Engineer: The target is the hypervirulence associated protein TUDOR domain-containing protein from Dikarya.

Target sequence: MSSPKYMEGQKVEYHPIGGEHSSRTSTSTGKIIRVITEPDAAGSARVTVNASPHDPRYEIENDNTGKRSAVKEDNIERAIE

Starting antibody Fv: VH: EVQLQESGPSLVKPSQTLSLTCSVTGDSIKDSDWSWIRKFPGNKLEYMGYIDDEDITNYHPSLKSRISITRDTSKNQYYLQLNSVTTEDTATYYCARGEPYYWGQGTSVTVSS VL: DIVLTQSPATLSVTPGDSVSLSCRASQSISKDLHWYQQKSHESPRLLIKYAYLLESGIPSRFSGSGSGTDFTLSINSVETEDFGMYFCQQDKQLPLTFGGGTKLEIK

Folding the sequences together gives this model.
């Protein structure tokens, strides 16, 4: 089994919305509250994300707004603390 | 730092519309979800709904036909309208930021003839 | 709707006792369970997010645990300011729902 690159409880810098290149200048910080490895509803809008062990989603609570987003691993720039 | 304060009538007659205001200080309402919750006699809490930063609303299904939540970002206020009230709508009403993390002080509303 | 059942309804204790409050969900809510305290004449105050994350400014005698359907709020050595109502709340699924509350009162 592959392991997700990031784990629950990590603080990260990430792109809440958009693709890898469309969000290069707009990042946020937040805490990963769950790593999703199977299809599940996620984020404040409760949209089903089609996650799998090889394509996980990270549900992150934004530090500034408290809103949740579920993002692909590529949308996380780096762990911070 | 963010403070929420409810205001409005404490007494409303059956069949009328309950209108409440939440005044927010210490931060802008532009960027978060803003909620209304009520607490019935007997300590039962009901999440009524929210309005988000794009003016999209989500309401409790049991209230959907008679609830309206709106906001005025220039006044840093958001509002509850609950139509056609009955005595069963007697409660303490709270505004709150988020889903919900941070609550206002609450305002008591009695629906009575 | 997801029903949250809190027990006991009332818990009478002496300051210094350690206590546990239960919240049970009617279906799995993962860790999307938050705990609030409401003292007399005050608004609810967030204690714990996501079953176990202690909110800033909350004393370390408060802790939370659980996942899925069974959740616990623990208070190690109750202090006099801890008496009041405790509510759990889920945000896994709309509509958001609250438990019926546990009243923590002085014996």
């Amino acid at each position: 089994m592959s392991s997700p690159k990031y784990m629950e409880g990590q603080k990260v810098e990430y792109h809440p919305i958009g693709g890898e290149h469309s969000s290069r200048t707009s990042t946020s910080t937040g805490k990963i509250i769950r790593v999703i490895t199977e299809p599940d509803a996620a984020g404040s809008a409760r949209v089903t994300v089609n996650a799998s062990p090889h394509d996980p989603r990270y549900e992150i609570e934004n530090d500034n707004t408290g809103k949740r987003s579920a993002v692909k691993e590529d949308n996380i720039e780096r762990a911070i603390e | 730092e963010v403070q929420l304060q409810e205001s409005g009538p404490s007494l409303v007659k059956p069949s009328q519309t309950l209108s409440l205001t939440c005044s927010v200080t210490g931060d802008s309402i532009k960027d978060s979800d803003w909620s209304w919750i009520r607490k019935f006699p007997g300590n039962k809490l009901e999440y009524m709904g929210y309005i988000d930063d794009e003016d999209i609303t989500n309401y409790h299904p049991s209230l959907k036909s008679r609830i309206s939540i709106t906001r005025d970002t220039s006044k840093n206020q958001y509002y509850l309208q609950l139509n056609s009230v009955t005595t069963e709508d007697t409660a303490t009403y709270y505004c709150a930021r988020g889903e919900p993390y941070y609550w206002g002080q609450g305002t008591s509303v009695t629906v009575s003839s | 709707d997801i029903v949250l059942t809190q027990s006991p309804a009332t818990l009478s204790v002496t300051p210094g006792d350690s206590v546990s409050l239960s919240c049970r969900a009617s279906q799995s809510i993962s860790k999307d369970l938050h705990w609030y305290q409401q003292k007399s004449h005050e608004s609810p105050r967030l204690l714990i997010k996501y079953a176990y994350l202690l909110e800033s400014g909350i004393p370390s005698r408060f802790s939370g645990s659980g996942s899925g359907t069974d959740f616990t709020l623990s208070i190690n050595s109750v202090e006099t300011e801890d008496f009041g109502m405790y509510f759990c709340q889920q945000d896994k699924q709309l509509p958001l729902t609250f438990g019926g509350g546990t009243k923590l009162e002085i014996k």

Analyst: All the structures and binding effects we discuss are computed predictions, not measurements.

Engineer: Numbering sequentially along each chain, with H: and L: for the antibody and no prefix for the target, how does tryptophan in place of H:Tyr101, together with tyrosine in place of L:Leu53, alter recognition?

Analyst: Predicted recognition is essentially unchanged, so the starting design remains the parent. H:Tyr101 hydrogen bonds to Glu61, whereas tryptophan only grazes Glu61 and Gly66. The new L:Tyr53 trades a faint contact with target Lys31 for a hydrogen bond to Glu8, which L:Tyr52 also reaches, and L:Lys31 engages Ile33. Gains and losses may cancel.

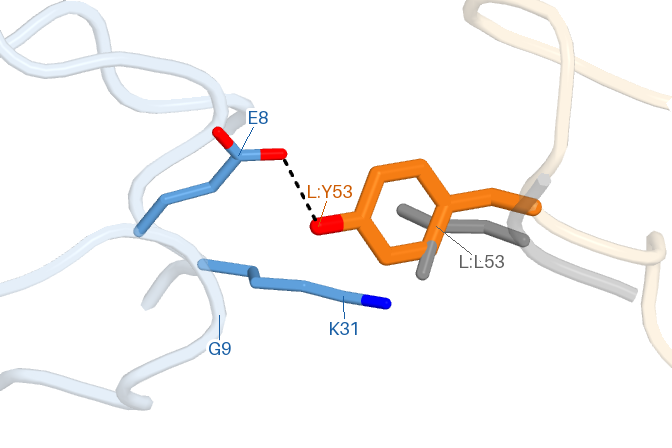
Tyrosine in place of L:Leu53 near target Glu8, Gly9 and Lys31, with the old side chain gray, the new one orange and target residues blue. Here and below, any dashes link polar atoms that lie close in one sampled model; the discussion ignores those that don't recur across predictions.

Engineer: Does the mutant with tyrosine in place of H:Asp53 and glutamine in place of L:Lys31 show enhanced affinity over the parent?

Analyst: No, predicted affinity is greatly diminished. In the parent, H:Asp53 forms a salt bridge with Lys67, and L:Lys31 forms one with Glu8. Neutral replacements cannot keep those charge pairs, which may explain the drop. The mutant cannot be placed reliably on the target, however, and neither substitution can be blamed alone.

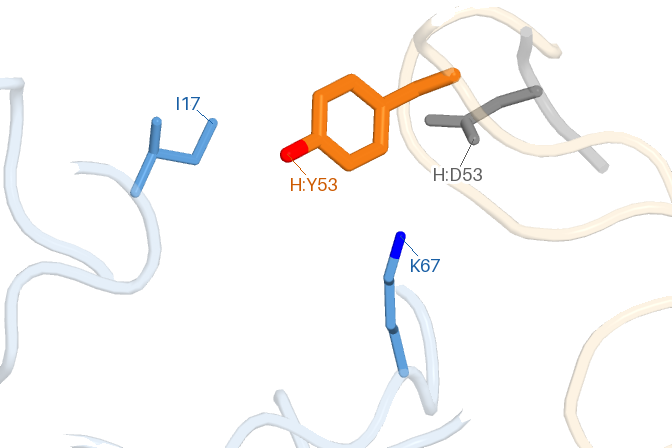
Tyrosine in place of H:Asp53, with target Ile17 and Lys67.

Engineer: How would binding shift with leucine in place of H:Tyr50 and tryptophan in place of L:Asp91?

Analyst: It is predicted to stay about level, and the parent stands. H:Tyr50 only brushes Ser44, so leucine has little to lose. L:Asp91 has a salt bridge to Arg68 and backbone hydrogen bonds with Arg46 and Arg68, while tryptophan lies against Ser44 and Arg46. H:Glu99 switches from Arg46 to Arg68, and L:Lys31 releases Glu8. New packing may offset the lost charge pairs.

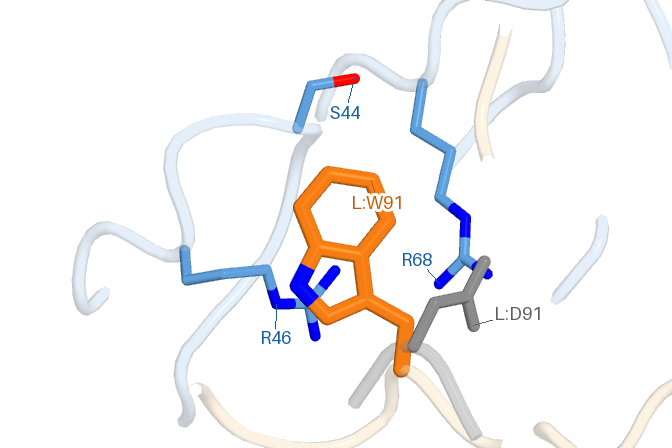
Tryptophan in place of L:Asp91, with target Ser44, Arg46 and Arg68.

Engineer: What does glutamine in place of L:Tyr50 do to recognition?

Analyst: Predicted recognition worsens sharply. This CDR-L2 tyrosine rests against Ile33, Glu61 and Arg68 and hydrogen bonds to Glu61. Glutamine can form hydrogen bonds too, but lacks the broad ring that probably matters here. Its own contacts are unknown, because no trustworthy bound arrangement emerges.

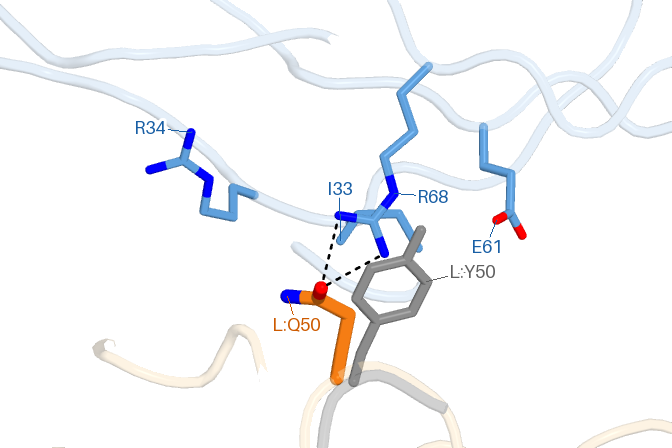
Glutamine in place of L:Tyr50, with target Ile33, Arg34, Glu61 and Arg68.

Engineer: Does arginine in place of L:Ser30 enhance affinity over the parent?

Analyst: Yes, predicted affinity is enhanced, and this mutant becomes the parent. The CDR-L1 serine hardly reaches Arg34, but arginine packs against it. Both are positive, yet flat guanidinium groups can stack, which may outweigh the repulsion. L:Lys92 also escapes its own closeness to Arg34, although it loses its salt bridge to Asp40 and L:Asp32 loses one to Arg68.

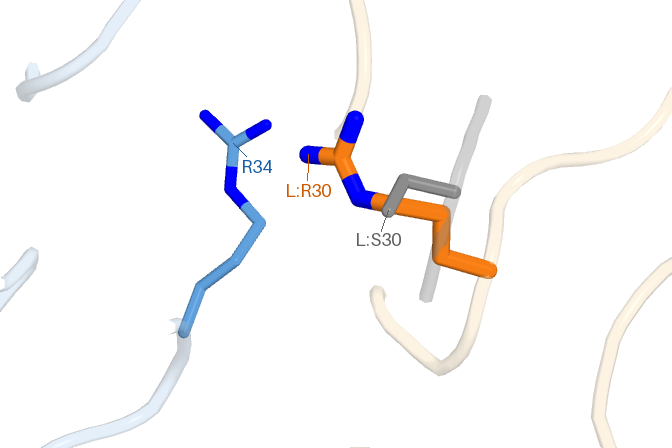
Arginine in place of L:Ser30, with target Arg34.

Engineer: How would binding shift if this parent took on serine in place of H:Glu99 and methionine in place of L:Leu53?

Analyst: It is predicted to strengthen, and both substitutions carry forward. Serine gives up the CDR-H3 glutamate's salt bridges to Arg46 and Arg68, while L:Asp91 gains one to Arg46. Methionine keeps leucine's contact with target Lys31 and extends to Ile33, a plausible fit for a flexible hydrophobic chain. L:Arg30 now pairs with Asp40, and H:Ser32 hydrogen bonds to the Thr65 backbone. The two substitutions' contributions cannot be separated.

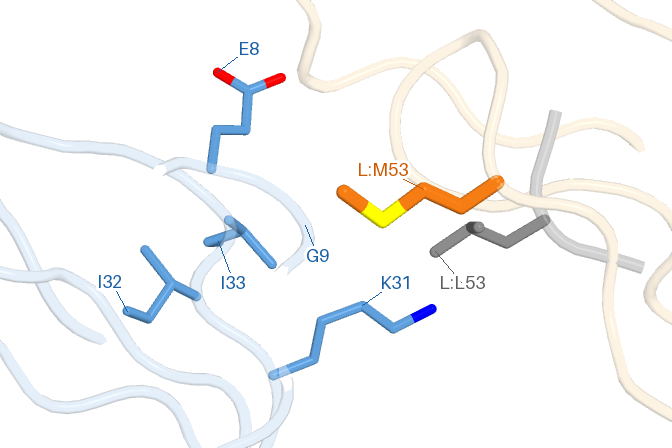
Methionine in place of L:Leu53, with target Glu8, Gly9, Lys31, Ile32 and Ile33.

Engineer: How does aspartate in place of L:Lys92 alter recognition?

Analyst: Modelled recognition becomes much worse. Either residue at this CDR-L3 position makes a backbone hydrogen bond with Arg46, so the direct contact does not explain it. Neighbouring L:Asp91, however, loses its salt bridge to Arg46. An extra negative charge may disturb that pairing, and new contacts with Ser44 and Arg68 elsewhere apparently do not compensate.

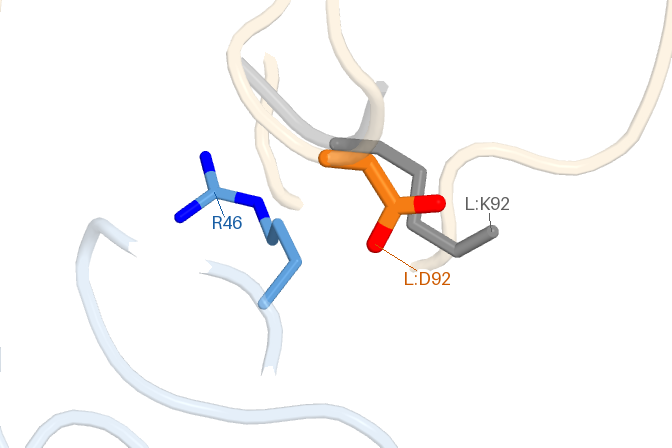
Aspartate in place of L:Lys92, with target Arg46.

Engineer: Is affinity enhanced with isoleucine in place of H:Arg97 and alanine in place of L:Leu94?

Analyst: No, computed affinity falls steeply. H:Arg97 hydrogen bonds to the Asn64 backbone and L:Leu94 leans on Arg46, while neither shorter replacement keeps a stable contact. The links from H:Ser32 to Thr65 and from L:Arg30 to Arg34 also suffer, and the L:Asp91 salt bridge to Arg46 goes. Either substitution, or both, could be responsible.

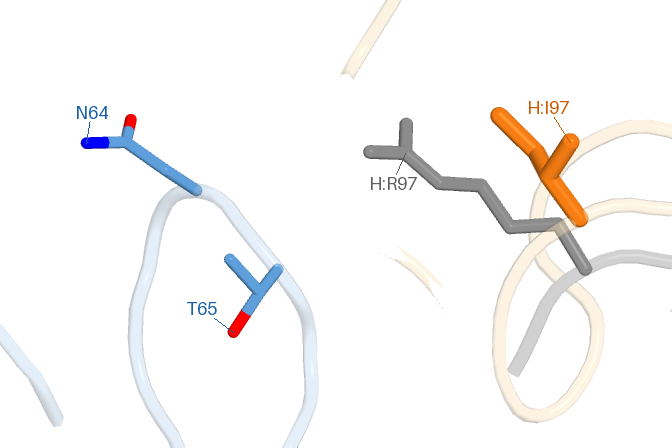
Isoleucine in place of H:Arg97, with target Asn64 and Thr65.

Engineer: How would binding respond to lysine in place of L:Arg30?

Analyst: It is expected to weaken greatly. Lysine keeps the salt bridge to Asp40 and stays near the positive Arg34, but no longer packs against it. L:Lys92 also comes close to Arg34, and L:Asp91 loses its charge pairing with Arg46. This suggests that arginine's flat head supplies something that charge alone cannot.

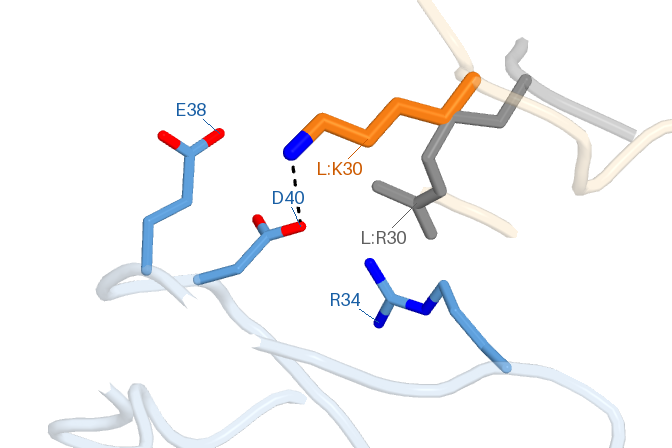
Lysine in place of L:Arg30, with target Arg34, Glu38 and Asp40.

Engineer: How does serine in place of L:Arg30, restoring the starting residue, affect recognition?

Analyst: Predicted recognition worsens markedly. Serine makes no lasting contact, so both the Arg34 packing and the Asp40 salt bridge disappear, and L:Lys92 again sits near Arg34. L:Asp32 regains its bridge to Arg68, but that seems a poor exchange. Serine is probably too short to engage this patch.

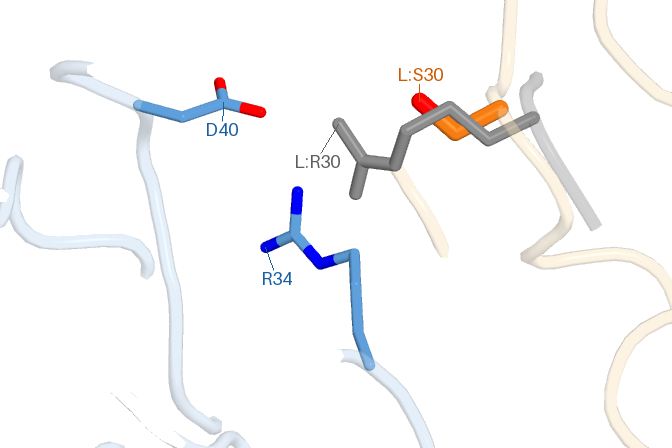
Serine in place of L:Arg30, with target Arg34 and Asp40.

Engineer: Does the mutant with lysine in place of H:Arg97 and tryptophan in place of L:Tyr50 have higher affinity than the parent?

Analyst: No, predicted affinity is comparable, and the parent is kept. Lysine preserves the hydrogen bond to the Asn64 backbone and adds packing against Thr65. Tryptophan still covers Ile33 and Arg68 and hydrogen bonds to Glu61, while H:Ser99 gains a bond to Arg68. Each replacement seems to retain the relevant chemistry: a long positive donor in one case, an aromatic donor in the other.

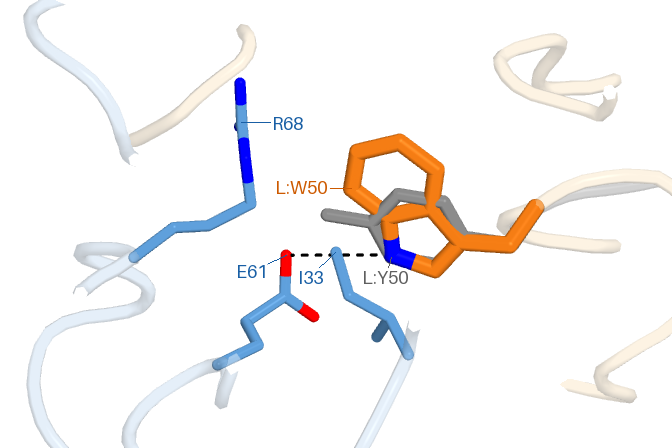
Tryptophan in place of L:Tyr50, with target Ile33, Glu61 and Arg68.

Engineer: How would binding shift with serine in place of L:Asp91?

Analyst: It is predicted to weaken severely. Aspartate forms salt bridges with both Arg46 and Arg68, whereas serine offers them only backbone hydrogen bonds. Tryptophan is tolerated here in the earlier double mutant, but it brings packing surface, and that design still has H:Glu99. Serine supplies neither charge nor bulk, which may be the difference.

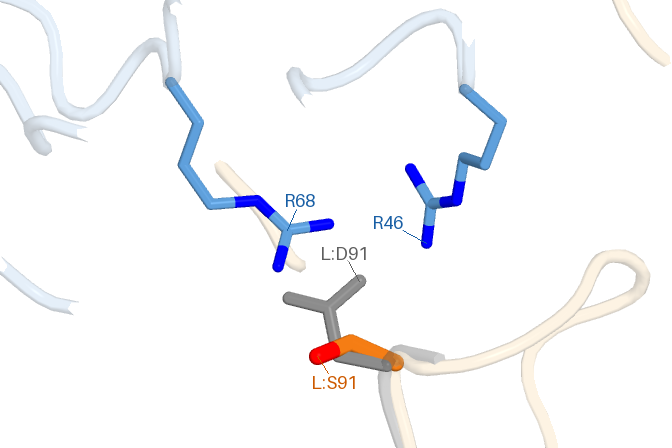
Serine in place of L:Asp91, with target Arg46 and Arg68.

Engineer: How does isoleucine in place of L:Asp32 change recognition?

Analyst: Modelled recognition is about the same, so the substitution is not kept. In this parent the CDR-L1 aspartate has no persistent contact, and isoleucine only skims Ile33, Arg34, Glu59 and Arg68. Nearby, L:Arg30 loses its packing against Arg34 but gains a salt bridge to Glu38, perhaps an even trade.

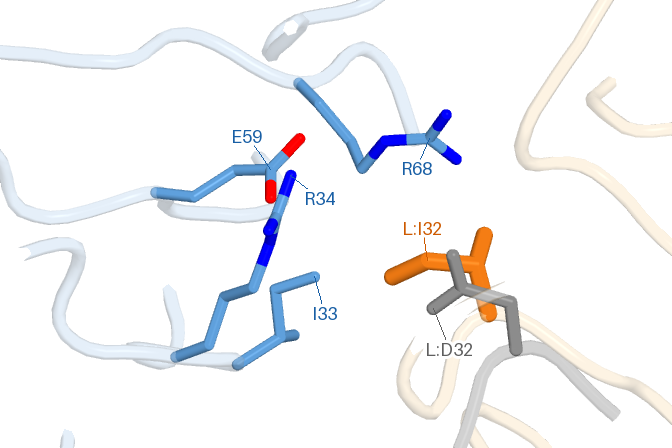
Isoleucine in place of L:Asp32, with target Ile33, Arg34, Glu59 and Arg68.

Engineer: Does isoleucine in place of L:Tyr50 enhance affinity?

Analyst: No, predicted affinity is far lower. Isoleucine keeps the contact with Ile33 but loses those with Glu61 and Arg68, including the hydrogen bond. H:Tyr101 and L:Asp32 pick up Arg68, while the L:Asp91 bridge to Arg46 breaks. Hydrophobicity alone appears insufficient for this partly charged surface.

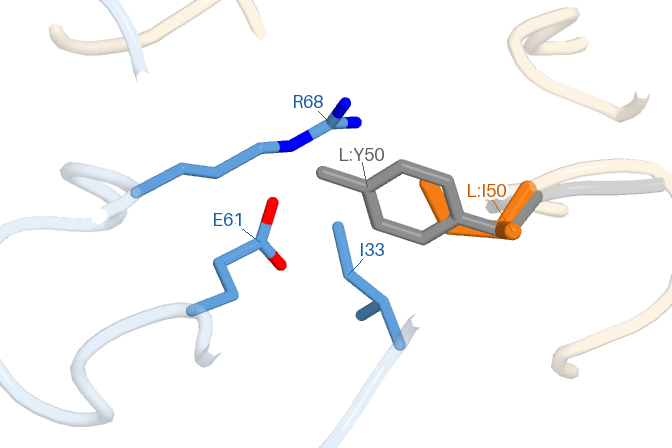
Isoleucine in place of L:Tyr50, with target Ile33, Glu61 and Arg68.

Engineer: What would happen to binding with tyrosine in place of H:Ser32?

Analyst: It is expected to weaken. The CDR-H1 serine hydrogen bonds to the Thr65 backbone. Tyrosine spreads over Asn64, Thr65 and Gly66 and bonds to the Asn64 backbone, while H:Arg97 loses its own bond there. The larger ring may be displacing a useful interaction, so more contact need not mean a better interface.

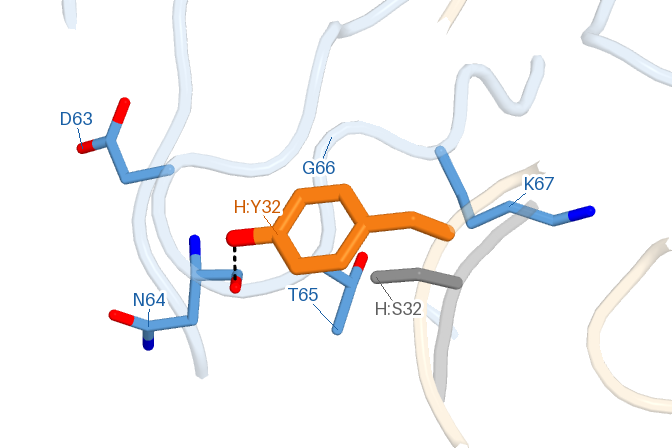
Tyrosine in place of H:Ser32, with target Asp63 through Lys67.

Engineer: How is recognition altered by glutamate in place of H:Asp53 plus serine in place of L:Tyr50?

Analyst: Predicted recognition is far poorer. Glutamate keeps the Lys67 salt bridge and adds packing there. Serine replaces all the tyrosine's contacts with a hydrogen bond to Arg68, and L:Asp91 loses its bridges to Arg46 and Arg68. The other L:Tyr50 mutants make the missing ring the likelier cause, though glutamate's effect is not isolated.

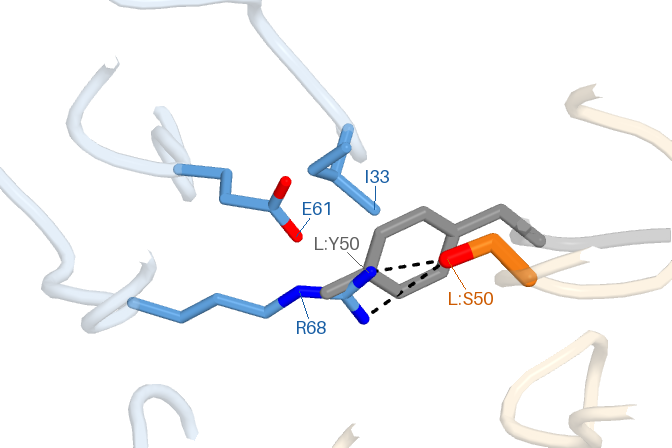
Serine in place of L:Tyr50, with target Ile33, Glu61 and Arg68.

Engineer: Does methionine in place of H:Asp53 improve affinity over the parent?

Analyst: No, computed affinity is diminished. Methionine lies against Lys67 but cannot form the salt bridge that this CDR-H2 aspartate makes. With no other contacts changing, the lost negative charge is the probable reason.

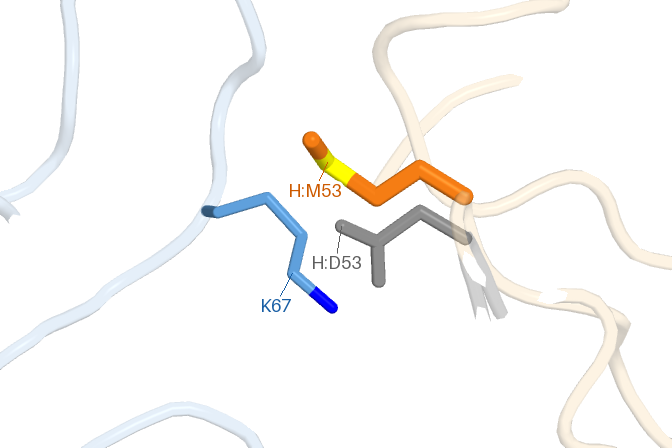
Methionine in place of H:Asp53, with target Lys67.

Engineer: How would binding shift with valine in place of H:Arg97?

Analyst: It is predicted to weaken. Valine loses the hydrogen bond from CDR-H3 to the Asn64 backbone and scarcely meets Thr65. H:Asp31 and H:Ser32 rearrange their contacts around Thr65, while H:Asp53 loses its bridge to Lys67 and L:Tyr52 its bond to Glu8. A long hydrogen bond donor here may help seat the wider interface.

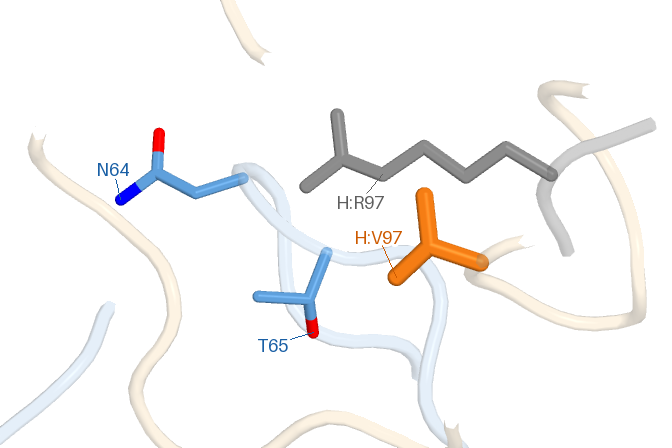
Valine in place of H:Arg97, with target Asn64 and Thr65.

Engineer: Which design comes out best overall?

Analyst: The one with arginine in place of L:Ser30, serine in place of H:Glu99 and methionine in place of L:Leu53. Its predicted binding is far better than the starting design's, and its interface is modelled with confidence.

Final sequence: VH: EVQLQESGPSLVKPSQTLSLTCSVTGDSIKDSDWSWIRKFPGNKLEYMGYIDDEDITNYHPSLKSRISITRDTSKNQYYLQLNSVTTEDTATYYCARGSPYYWGQGTSVTVSS VL: DIVLTQSPATLSVTPGDSVSLSCRASQSIRKDLHWYQQKSHESPRLLIKYAYMLESGIPSRFSGSGSGTDFTLSINSVETEDFGMYFCQQDKQLPLTFGGGTKLEIK

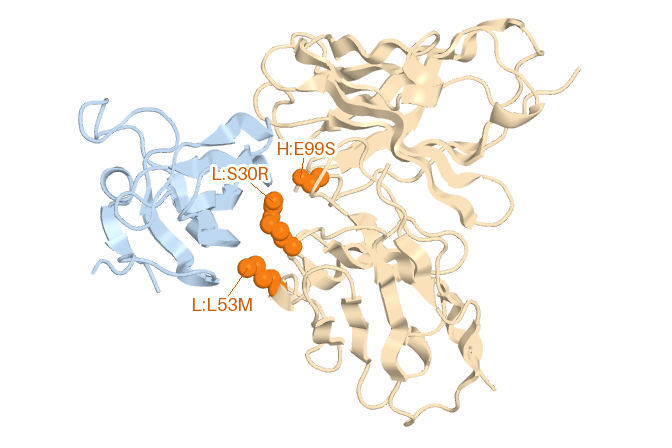
The whole final complex, with the target pale blue, the binder pale orange and side chains that differ from the start as orange spheres.

Engineer: What does this target want from a binder?

Analyst: The predictions favor an aromatic hydrogen bond donor at L:50, facing Ile33, Glu61 and Arg68. Tyrosine serves, and tryptophan is tolerated in a double mutant. They favor arginine at L:30 for Arg34 and Asp40, and aspartate at L:91 for Arg46 and Arg68. Many of the largest predicted losses share a broken salt bridge between L:Asp91 and Arg46.

On the heavy chain, they favor an acid at H:53 for Lys67, a long positive donor at H:97 for the Asn64 backbone, and a small serine at H:32 beside Thr65. H:Ser99 and L:Met53 are supported as a pair. L:Lys31 with Glu8, L:Lys49 and H:Tyr101 with Glu61, and L:Leu94 with Arg46 also feature in the modelled interface, though their individual value is unresolved.

The predictions argue against removing the ring at L:50, using lysine or serine at L:30, or putting serine at L:91 or aspartate at L:92. They also disfavor a bulky ring at H:32 and hydrophobic replacements for the charged residues at H:53 and H:97.